# How an antibody Fv sat on a nucleotidyltransferase domain

The starting design was an antibody Fv set against a polymerase beta nucleotidyltransferase domain-containing protein. All structures and outcomes here were computed, and none was tested by experiment.

Target sequence: MKELDKIKREIIETSQSYKPREIWLFGSLLEDFDKARDIDIGISGVDKDFFRLAGRLIGVLKKYGKKVDVIPLDWLWEKEVFMKEVRKGIRLYG

Starting design: VH: EVKLVESGGGLVKPGGSLKLSCAASGFNIDDYFISWVRQTADKRLEWVASIDTKGIEFYSGSVKGRFTISRDIARNILYLQMSSLRSEDTAMYYCARYEIEDGGFYHWGQGTLVTVSS VL: DVVVTQTPLSLPVSLGDQASISCRSSEVSPNDDDDDSIEWYLQKPGQSPKLLIYKVSNRAPGVPDRFSGSGSGTDFTLKISRVEAEDLGVYYCFDTLTIQFKFGGGTKLEIK

Folding the sequences together gives this model.
């Protein structure tokens, strides 16, 4: 899907200046782009400025008509079930 | 029209428990970052807890381990379960919706009063 | 943790005066973009807090242009060019730099 490749690029470009450790794209967007309602992004290594980064990602990606969820992975380390879902996705960076 | 209505406040003894509710209308609570913010008698505001769109919970250090934020998506209600209450937890508790993209709490409820006293 | 310090704690004014309120954060953004983690709120007597300024300098919908925000780094300022009676109340800055969100201690704007 050409739009999926654009989404991946825009996530990386928007996030680079925040010096993330890892960026993940996960969830139903990867399984069925047209039916997915959400763009789910996991980010580690951004403990200061996380909400600034999240807000910028929402602003850049809202044009795709999907709900943008930005998840701070550093605060989820002990939530085993959720992290398994993230790890099924694609690591865009790191 | 976005509306937030808190309830469940009251008088409770130290060590006690209380569960606050925030009924939301005009939006779905699972689409937003929703928070509890409290105001003590000296007018200080303190962020207490938040829950994000995926149900991930965030707590201030002052309440971590004692309070639990949760939600009932079907009923569109946010909760704050408070346990091991202390006198410093006495405050007006507000439910507020945060707009991550623009930055800010654009919508607040009227608050519900919790008094922790012997 | 981030500490947010607000000064003055009380600001007595006459109507029509200019007012200036300071907010200082103990930490700076490590990112080299503009700092935009500061918001300002007004709580009028008997009301819930209301957003005035977001991202340091942007007025929320319906906020008069006599309110302006500025600052960068660790130092941020809210200015009211001509105080009106409806502006009285307690002003708070709010810092979202980290997940441990922090309000300033408040500044009471009151008549001399």
């Amino acid at each position: 899907m050409k739009e999926l490749d654009k989404i991946k690029r825009e996530i990386i470009e928007t996030s680079q200046s925040y010096k993330p450790r890892e960026i993940w794209l996960f969830g139903s967007l990867l399984e069925d782009f047209d039916k997915a309602r959400d763009i789910d992004i996991g980010i580690s290594g951004v403990d200061k400025d996380f909400f600034r980064l999240a807000g910028r990602l929402i602003g850049v990606l809202k044009k795709y008509g999907k709900k943008v969820d930005v998840i701070p992975l550093d605060w989820l380390w002990e939530k085993e079930v959720f992290m398994k879902e993230v790890r099924k996705g694609i690591r865009l960076y790191g | 029209e976005v509306k937030l209505v808190e309830s469940g406040g009251g008088l409770v003894k130290p060590g006690g428990s209380l569960k606050l509710s925030c009924a939301a209308s005009g939006f779905n609570i699972d689409d937003y970052f929703i928070s509890w913010v409290r105001q003590t008698a000296d007018k200080r505001l303190e962020w207490v807890a938040s829950i994000d769109t995926k149900g991930i919970e965030f707590y201030s250090g002052s309440v971590k381990g004692r309070f639990t934020i949760s939600r009932d998506i079907a009923r569109n209600i946010l909760y704050l379960q408070m346990s091991s209450l202390r006198s410093e937890d006495t405050a007006m508790y507000y439910c507020a919706r945060y707009e991550i993209e623009d930055g800010g709490f654009y919508h607040w409820g009227q608050g519900t009063l919790v008094t922790v006293s012997s | 943790d981030v500490v947010v310090t607000q000064t003055p704690l009380s600001l007595p004014v006459s109507l029509g005066d200019q007012a200036s309120i300071s907010c200082r954060s103990s930490e700076v953004s490590p990112n080299d973009d503009d700092d935009d983690s500061i918001e300002w709120y007004l709580q009028k007597p008997g009301q819930s807090p209301k957003l005035l300024i977001y991202k340091v300098s942007n007025r929320a919908p319906g906020v008069p242009d006599r309110f302006s925000g500025s600052g960068s780094g660790t130092d941020f300022t809210l200015k009211i060019s001509r105080v009106e009676a409806e502006d009285l109340g307690v002003y708070y800055c709010f810092d979202t730099l980290t997940i441990q969100f922090k309000f300033g201690g408040g500044t009471k704007l009151e008549i001399k």

Numbering runs sequentially along each chain, without an antibody scheme.

Heavy-chain Lys54 formed salt bridges with the target's acidic Asp38, Asp40 and Asp69, while light-chain loops gathered around target Lys48, Asp49 and Arg52. Hydrophobic side chains from both chains met target Phe51 and Trp75. Each trial mutated the template, meaning the best design so far.

## Charged and aromatic patches

Trial 1 introduced heavy-chain p.Lys54Glu and p.Ile100Val with light-chain p.Thr98Ser, and the predicted complex was far less stable. The variant had no reliable placement. Putting a negative charge where lysine had paired with the target's aspartates was the likeliest cause, although the accompanying mutations could have contributed.

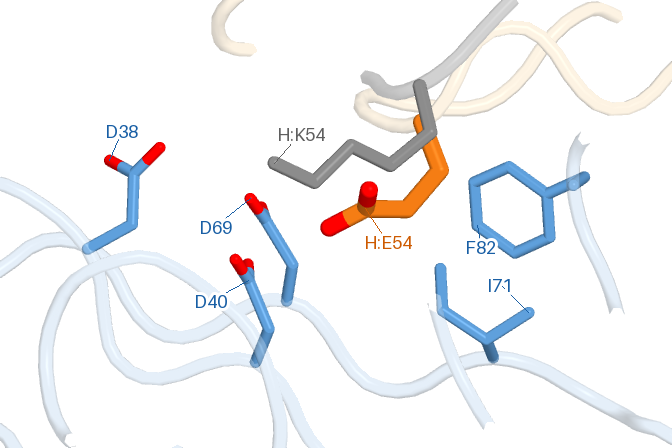
Heavy-chain p.Lys54Glu overlaid on the template's pose near target Asp38, Asp40 and Asp69, with the old side chain gray, the new one orange and target residues blue. Only one of the repeated predictions is pictured each time, with dashes for its possible hydrogen bonds; some don't hold up in repeat predictions, and the text doesn't count them.

In trial 2, heavy-chain p.Phe33Met seemed inconsequential for predicted binding. Methionine lay against target Phe51 as phenylalanine had, suggesting that a ring was optional here. Heavy-chain Phe58 lost its packing with target Trp75, and the template stayed unchanged.

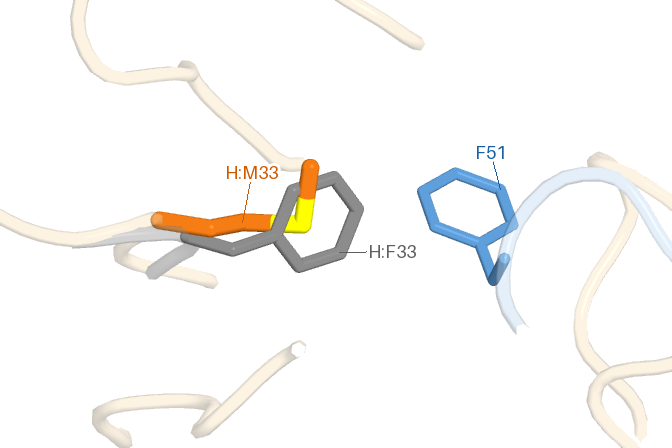
Heavy-chain p.Phe33Met beside target Phe51.

With light-chain p.Leu97Lys and p.Ile99Glu in trial 3, the modelled interaction lost much of its strength. The leucine had rested against target Lys48 and Asp49, and the isoleucine against Phe51 and Trp75. No dependable pose emerged, perhaps because burying charges at these sites would cost them their surrounding water.

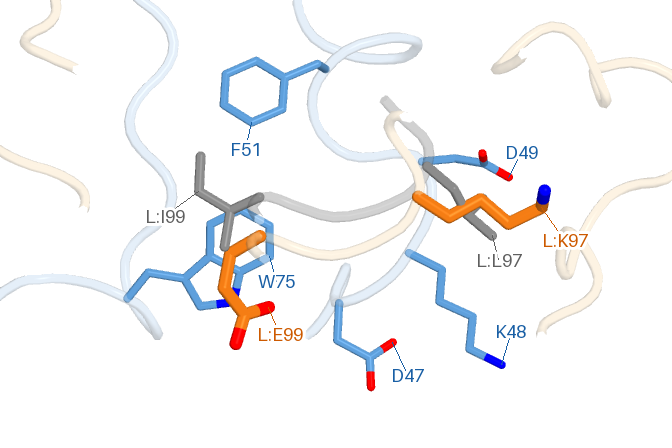
Light-chain p.Leu97Lys and p.Ile99Glu with target Lys48, Asp49, Phe51 and Trp75.

## CDR-H2 and the light-chain loops

Trial 4 paired heavy-chain p.Thr53Ser with light-chain p.Asn31Leu and was predicted to outperform the template. Serine kept the hydrogen bond to target Asp69 and added another to Lys67, against which heavy-chain Asp31 now packed. Leucine exchanged a hydrogen bond to the target's Ser17 backbone for packing against Tyr18 and Asp49. Either mutation could have supplied the gain, and both were carried forward.

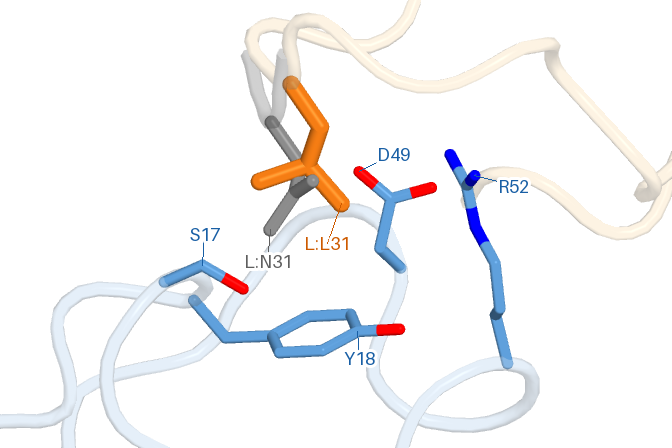
Light-chain p.Asn31Leu among target Ser17, Tyr18, Asp49 and Arg52.

Taken together, heavy-chain p.Lys54His and light-chain p.Asp33Trp in trial 5 appeared to strongly disfavor predicted binding. The lysine had bridged to the acidic cluster and the aspartate to target Arg56, but the variant could not be placed with confidence. Histidine, shorter and mostly neutral, probably replaced lysine poorly, though the bulky tryptophan was also a suspect.

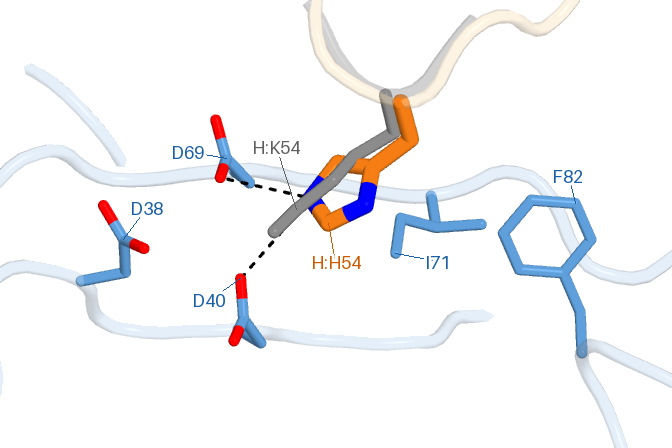
Heavy-chain p.Lys54His near target Asp38, Asp40 and Asp69.

Once the binder acquired heavy-chain p.Asp30Ile and p.Phe58Leu in trial 6, the computed complex was far less stable. Phenylalanine had covered target Pro72 and Trp75, whereas leucine only grazed Trp75. Heavy-chain position 30 lost its faint contact with target Lys67, and heavy-chain Ser53 lost its hydrogen bond to that residue. The trial could not separate these effects.

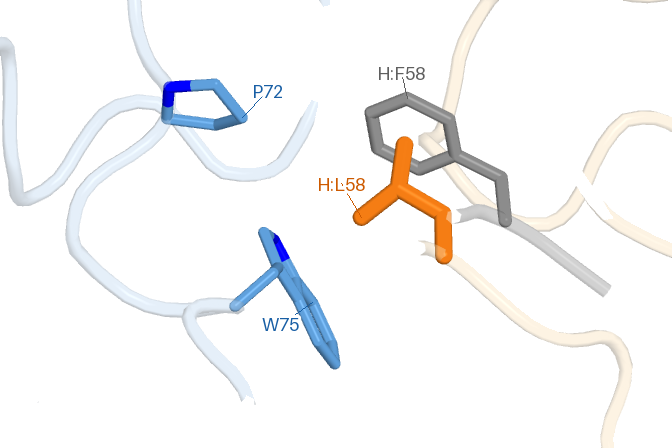
Heavy-chain p.Phe58Leu beside target Pro72 and Trp75.

Placed in the template in trial 7, light-chain p.Phe101Trp seemed favorable to predicted binding. Both rings pressed against target Phe51. Elsewhere, heavy-chain Lys64 gained packing with target Trp77, and light-chain Asp33 gained a salt bridge to target Arg52, so the benefit may have come from a shift in the overall fit. Tryptophan joined the template.

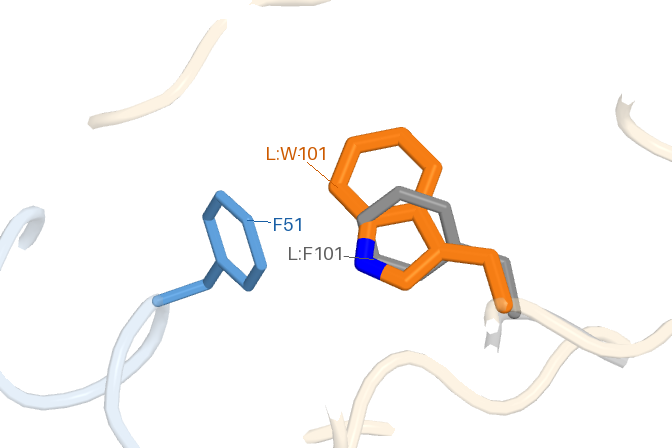
Light-chain p.Phe101Trp beside target Phe51.

In trial 8, heavy-chain p.Asp52Ile with light-chain p.Asp32Pro and p.Asp35Asn strengthened the modelled interaction. Light-chain Asp35 had sat near the similarly charged target Asp49, and neutral asparagine, which brushed Asp49 and Arg52, plausibly relieved that repulsion. The isoleucine only skimmed target Val70 and Ile71, and light-chain position 32 had no lasting contact before or after. No mutation could be credited alone, and all three entered the template.

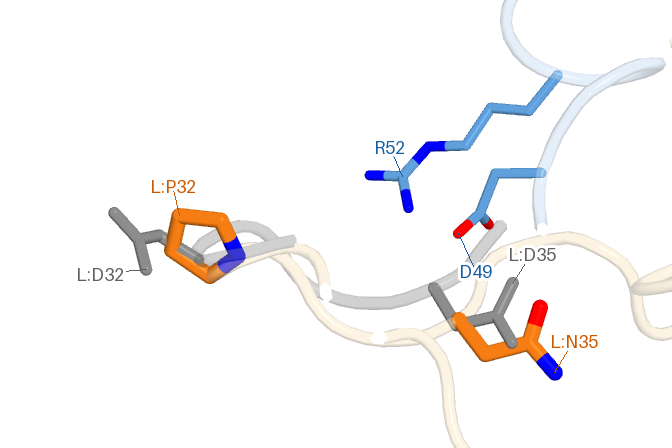
Light-chain p.Asp35Asn and p.Asp32Pro with target Asp49 and Arg52.

Trial 9, light-chain p.Ser29Val, was predicted to underperform the template by a wide margin. Serine had hydrogen-bonded to target Asp49, which valine, lacking a hydroxyl, hardly reached. Light-chain Glu27 also lost its packing with target Lys48, and light-chain Val28 its backbone hydrogen bond there. New packing between light-chain Pro32 and target Ser17 did not compensate. The serine probably helped hold the loop in position.

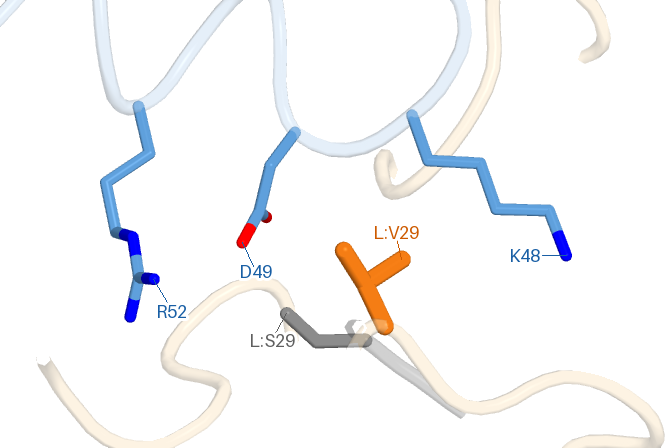
Light-chain p.Ser29Val near target Lys48, Asp49 and Arg52.

## Packing along the target's strands and helices

Together, heavy-chain p.Ser53Ala and light-chain p.Ile99Ala in trial 10 appeared neutral for predicted binding. The heavy-chain alanine replaced a hydrogen bond to target Asp69 with packing, and the light-chain alanine still reached target Trp75. Other heavy-chain packing was both gained and lost, possibly balancing out. Neither mutation was kept.

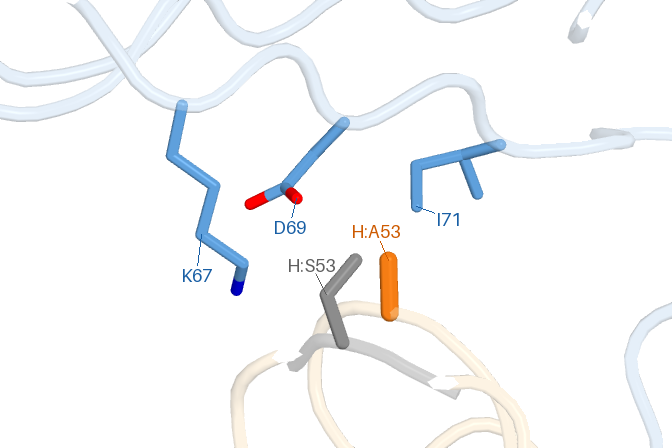
Heavy-chain p.Ser53Ala with target Lys67, Asp69 and Ile71.

Given light-chain p.Asp36Trp and p.Trp101Met in trial 11, the complex was expected to be about as stable as before. The new tryptophan lay against target Arg52 without aspartate's salt bridge, and methionine maintained contact with target Phe51. Packing may have sufficed at both sites, or opposing effects may have cancelled. The template stood.

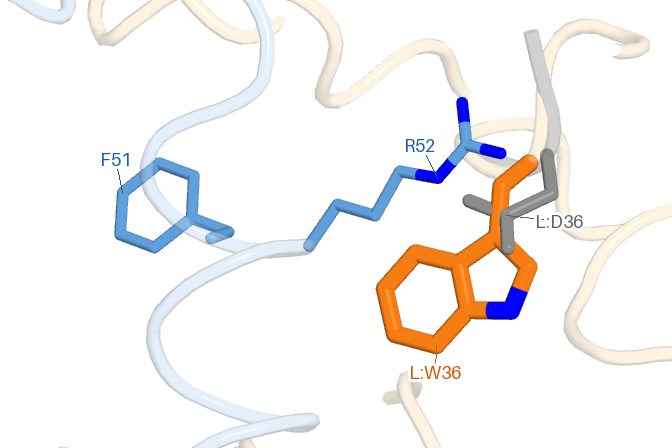
Light-chain p.Asp36Trp near target Phe51 and Arg52.

In trial 12, heavy-chain p.Ile52Val, p.Ile56Leu and p.Ile100Ala seemed to matter little for predicted binding. Leucine preserved the hydrophobic contacts with target Ile71, Leu76 and Phe82, while valine made no persistent contact. Alanine gave up packing against target Ala54 and Ile58 for glancing contacts, suggesting that this helix demanded little bulk. The set was not adopted.

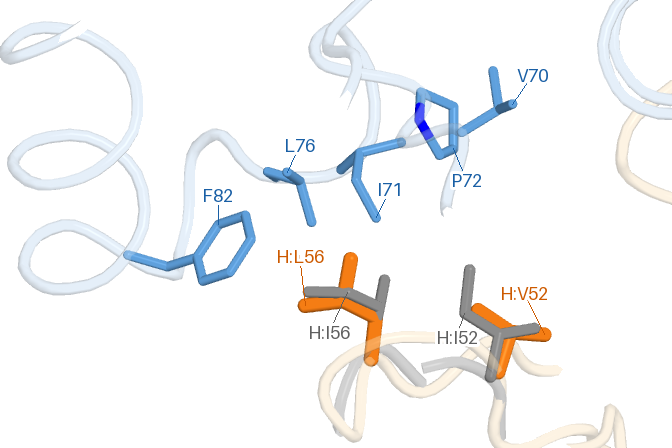
Heavy-chain p.Ile56Leu and p.Ile52Val with target Val70, Ile71, Leu76 and Phe82.

The heavy-chain p.Ile100Met variant of trial 13 roughly kept the template's modelled strength and did not replace it. Methionine retained target Ile58 and traded Ala54 for Phe51, again pointing to a tolerant hydrophobic site.

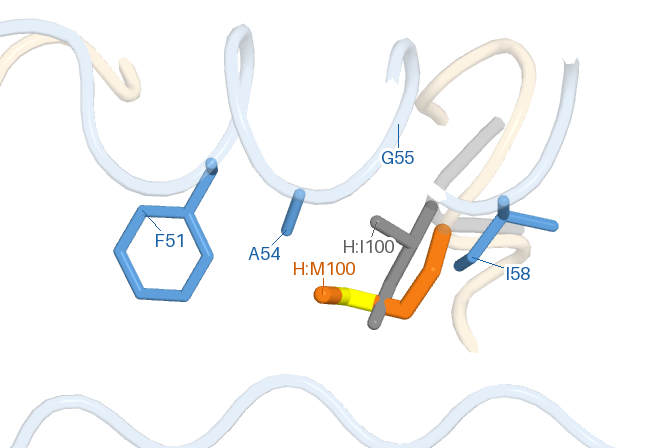
Heavy-chain p.Ile100Met among target Phe51, Ala54 and Ile58.

Trial 14 combined heavy-chain p.Phe58Leu with light-chain p.Leu31Asn and was predicted to roughly match the template. This time the heavy-chain leucine settled against target Phe51 and Trp75. The restored asparagine made only light contacts where leucine had packed against target Tyr18, Asp49 and Arg52. The template was retained, but the result cautioned against pinning trial 6's loss on p.Phe58Leu or trial 4's gain on p.Asn31Leu.

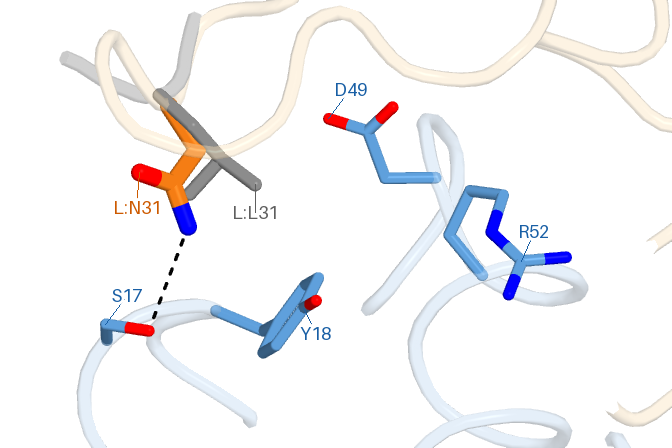
Light-chain p.Leu31Asn among target Ser17, Tyr18, Asp49 and Arg52.

## CDR-L3 and the edge of CDR-H2

On its own, light-chain p.Leu97Phe in trial 15 appeared to disfavor predicted binding. Phenylalanine kept leucine's packing with target Lys48 and Asp49 and its backbone hydrogen bond to Asp49. However, light-chain Glu27, Val28 and Pro30 each lost a contact with target Lys48, as though the larger ring had disturbed the neighbouring loop.

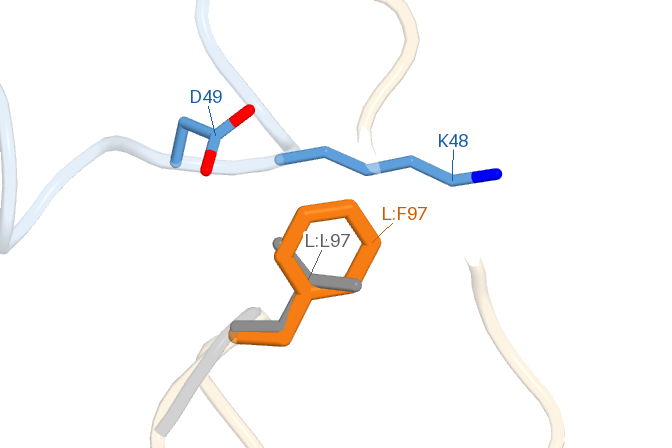
Light-chain p.Leu97Phe beside target Lys48 and Asp49.

With heavy-chain p.Ile52Ser in trial 16, the computed complex was about as stable as before. Serine lacked even isoleucine's faint contacts with target Val70 and Ile71. Heavy-chain Lys54 lost its salt bridge to target Asp69, while heavy-chain Asp30 and Asp31 gained polar contacts with target Lys67. Isoleucine stayed, although its hydrophobicity seemed unnecessary.

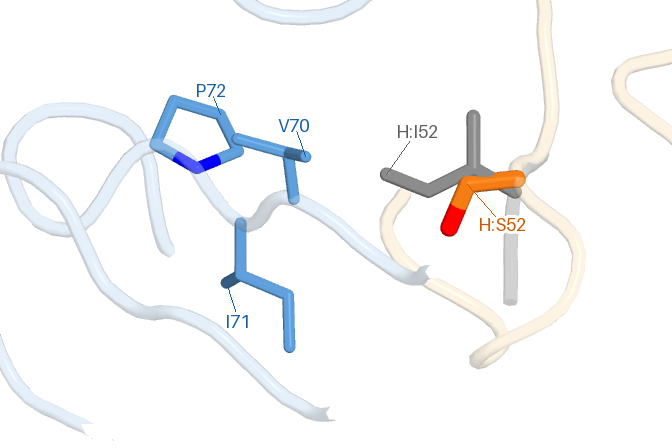
Heavy-chain p.Ile52Ser near target Val70, Ile71 and Pro72.

In trial 17, light-chain p.Leu97Gln seemed highly unfavorable to predicted binding. The backbone hydrogen bond to target Asp49 survived, but packing against Lys48 and Asp49 vanished, as did that of light-chain Leu31 against target Arg52. The backbone bond apparently could not stand in for a well-fitted nonpolar side chain.

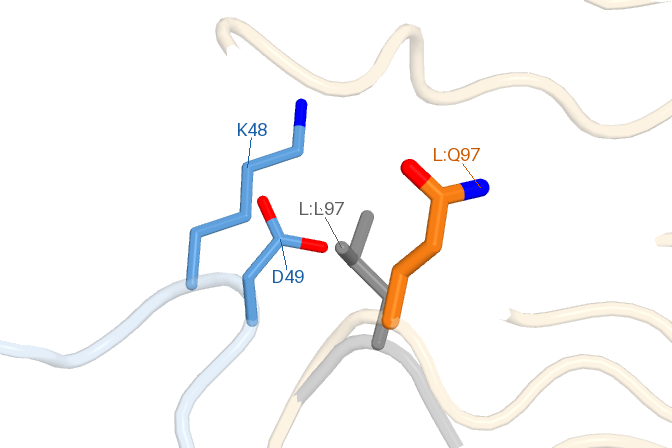
Light-chain p.Leu97Gln beside target Lys48 and Asp49.

## The whole interface

The best design came from trial 8 and was predicted to be far better than the start, with a confidently modelled interface. It carried heavy-chain p.Asp52Ile and p.Thr53Ser, plus light-chain p.Asn31Leu, p.Asp32Pro, p.Asp35Asn and p.Phe101Trp.

Final design: VH: EVKLVESGGGLVKPGGSLKLSCAASGFNIDDYFISWVRQTADKRLEWVASIISKGIEFYSGSVKGRFTISRDIARNILYLQMSSLRSEDTAMYYCARYEIEDGGFYHWGQGTLVTVSS VL: DVVVTQTPLSLPVSLGDQASISCRSSEVSPLPDDNDSIEWYLQKPGQSPKLLIYKVSNRAPGVPDRFSGSGSGTDFTLKISRVEAEDLGVYYCFDTLTIQWKFGGGTKLEIK

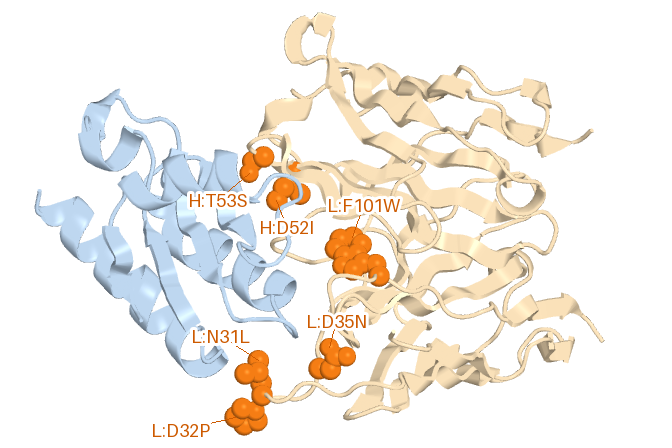
The final complex, with the target pale blue, the binder pale orange and side chains that differ from the start as orange spheres.

The predictions most clearly favored light-chain Ser29 and Leu97 at the target's Lys48–Asp49 loop: a small hydrogen-bond donor and a medium-sized nonpolar side chain. Against target Phe51, they preferred tryptophan to phenylalanine at light-chain position 101, with methionine tolerated in combination. They also favored positive heavy-chain Lys54 at the acidic cluster and a neutral light-chain residue 35 near target Asp49, though both lessons rested on combined mutations.

Heavy-chain positions 33, 56 and 100 accepted other hydrophobic side chains, and heavy-chain position 52 accepted smaller ones. The changes to avoid, by these predictions, were removing the hydroxyl at light-chain position 29, putting a bulky ring or polar group at light-chain position 97, and probably giving up the positive charge that faced the target's aspartates.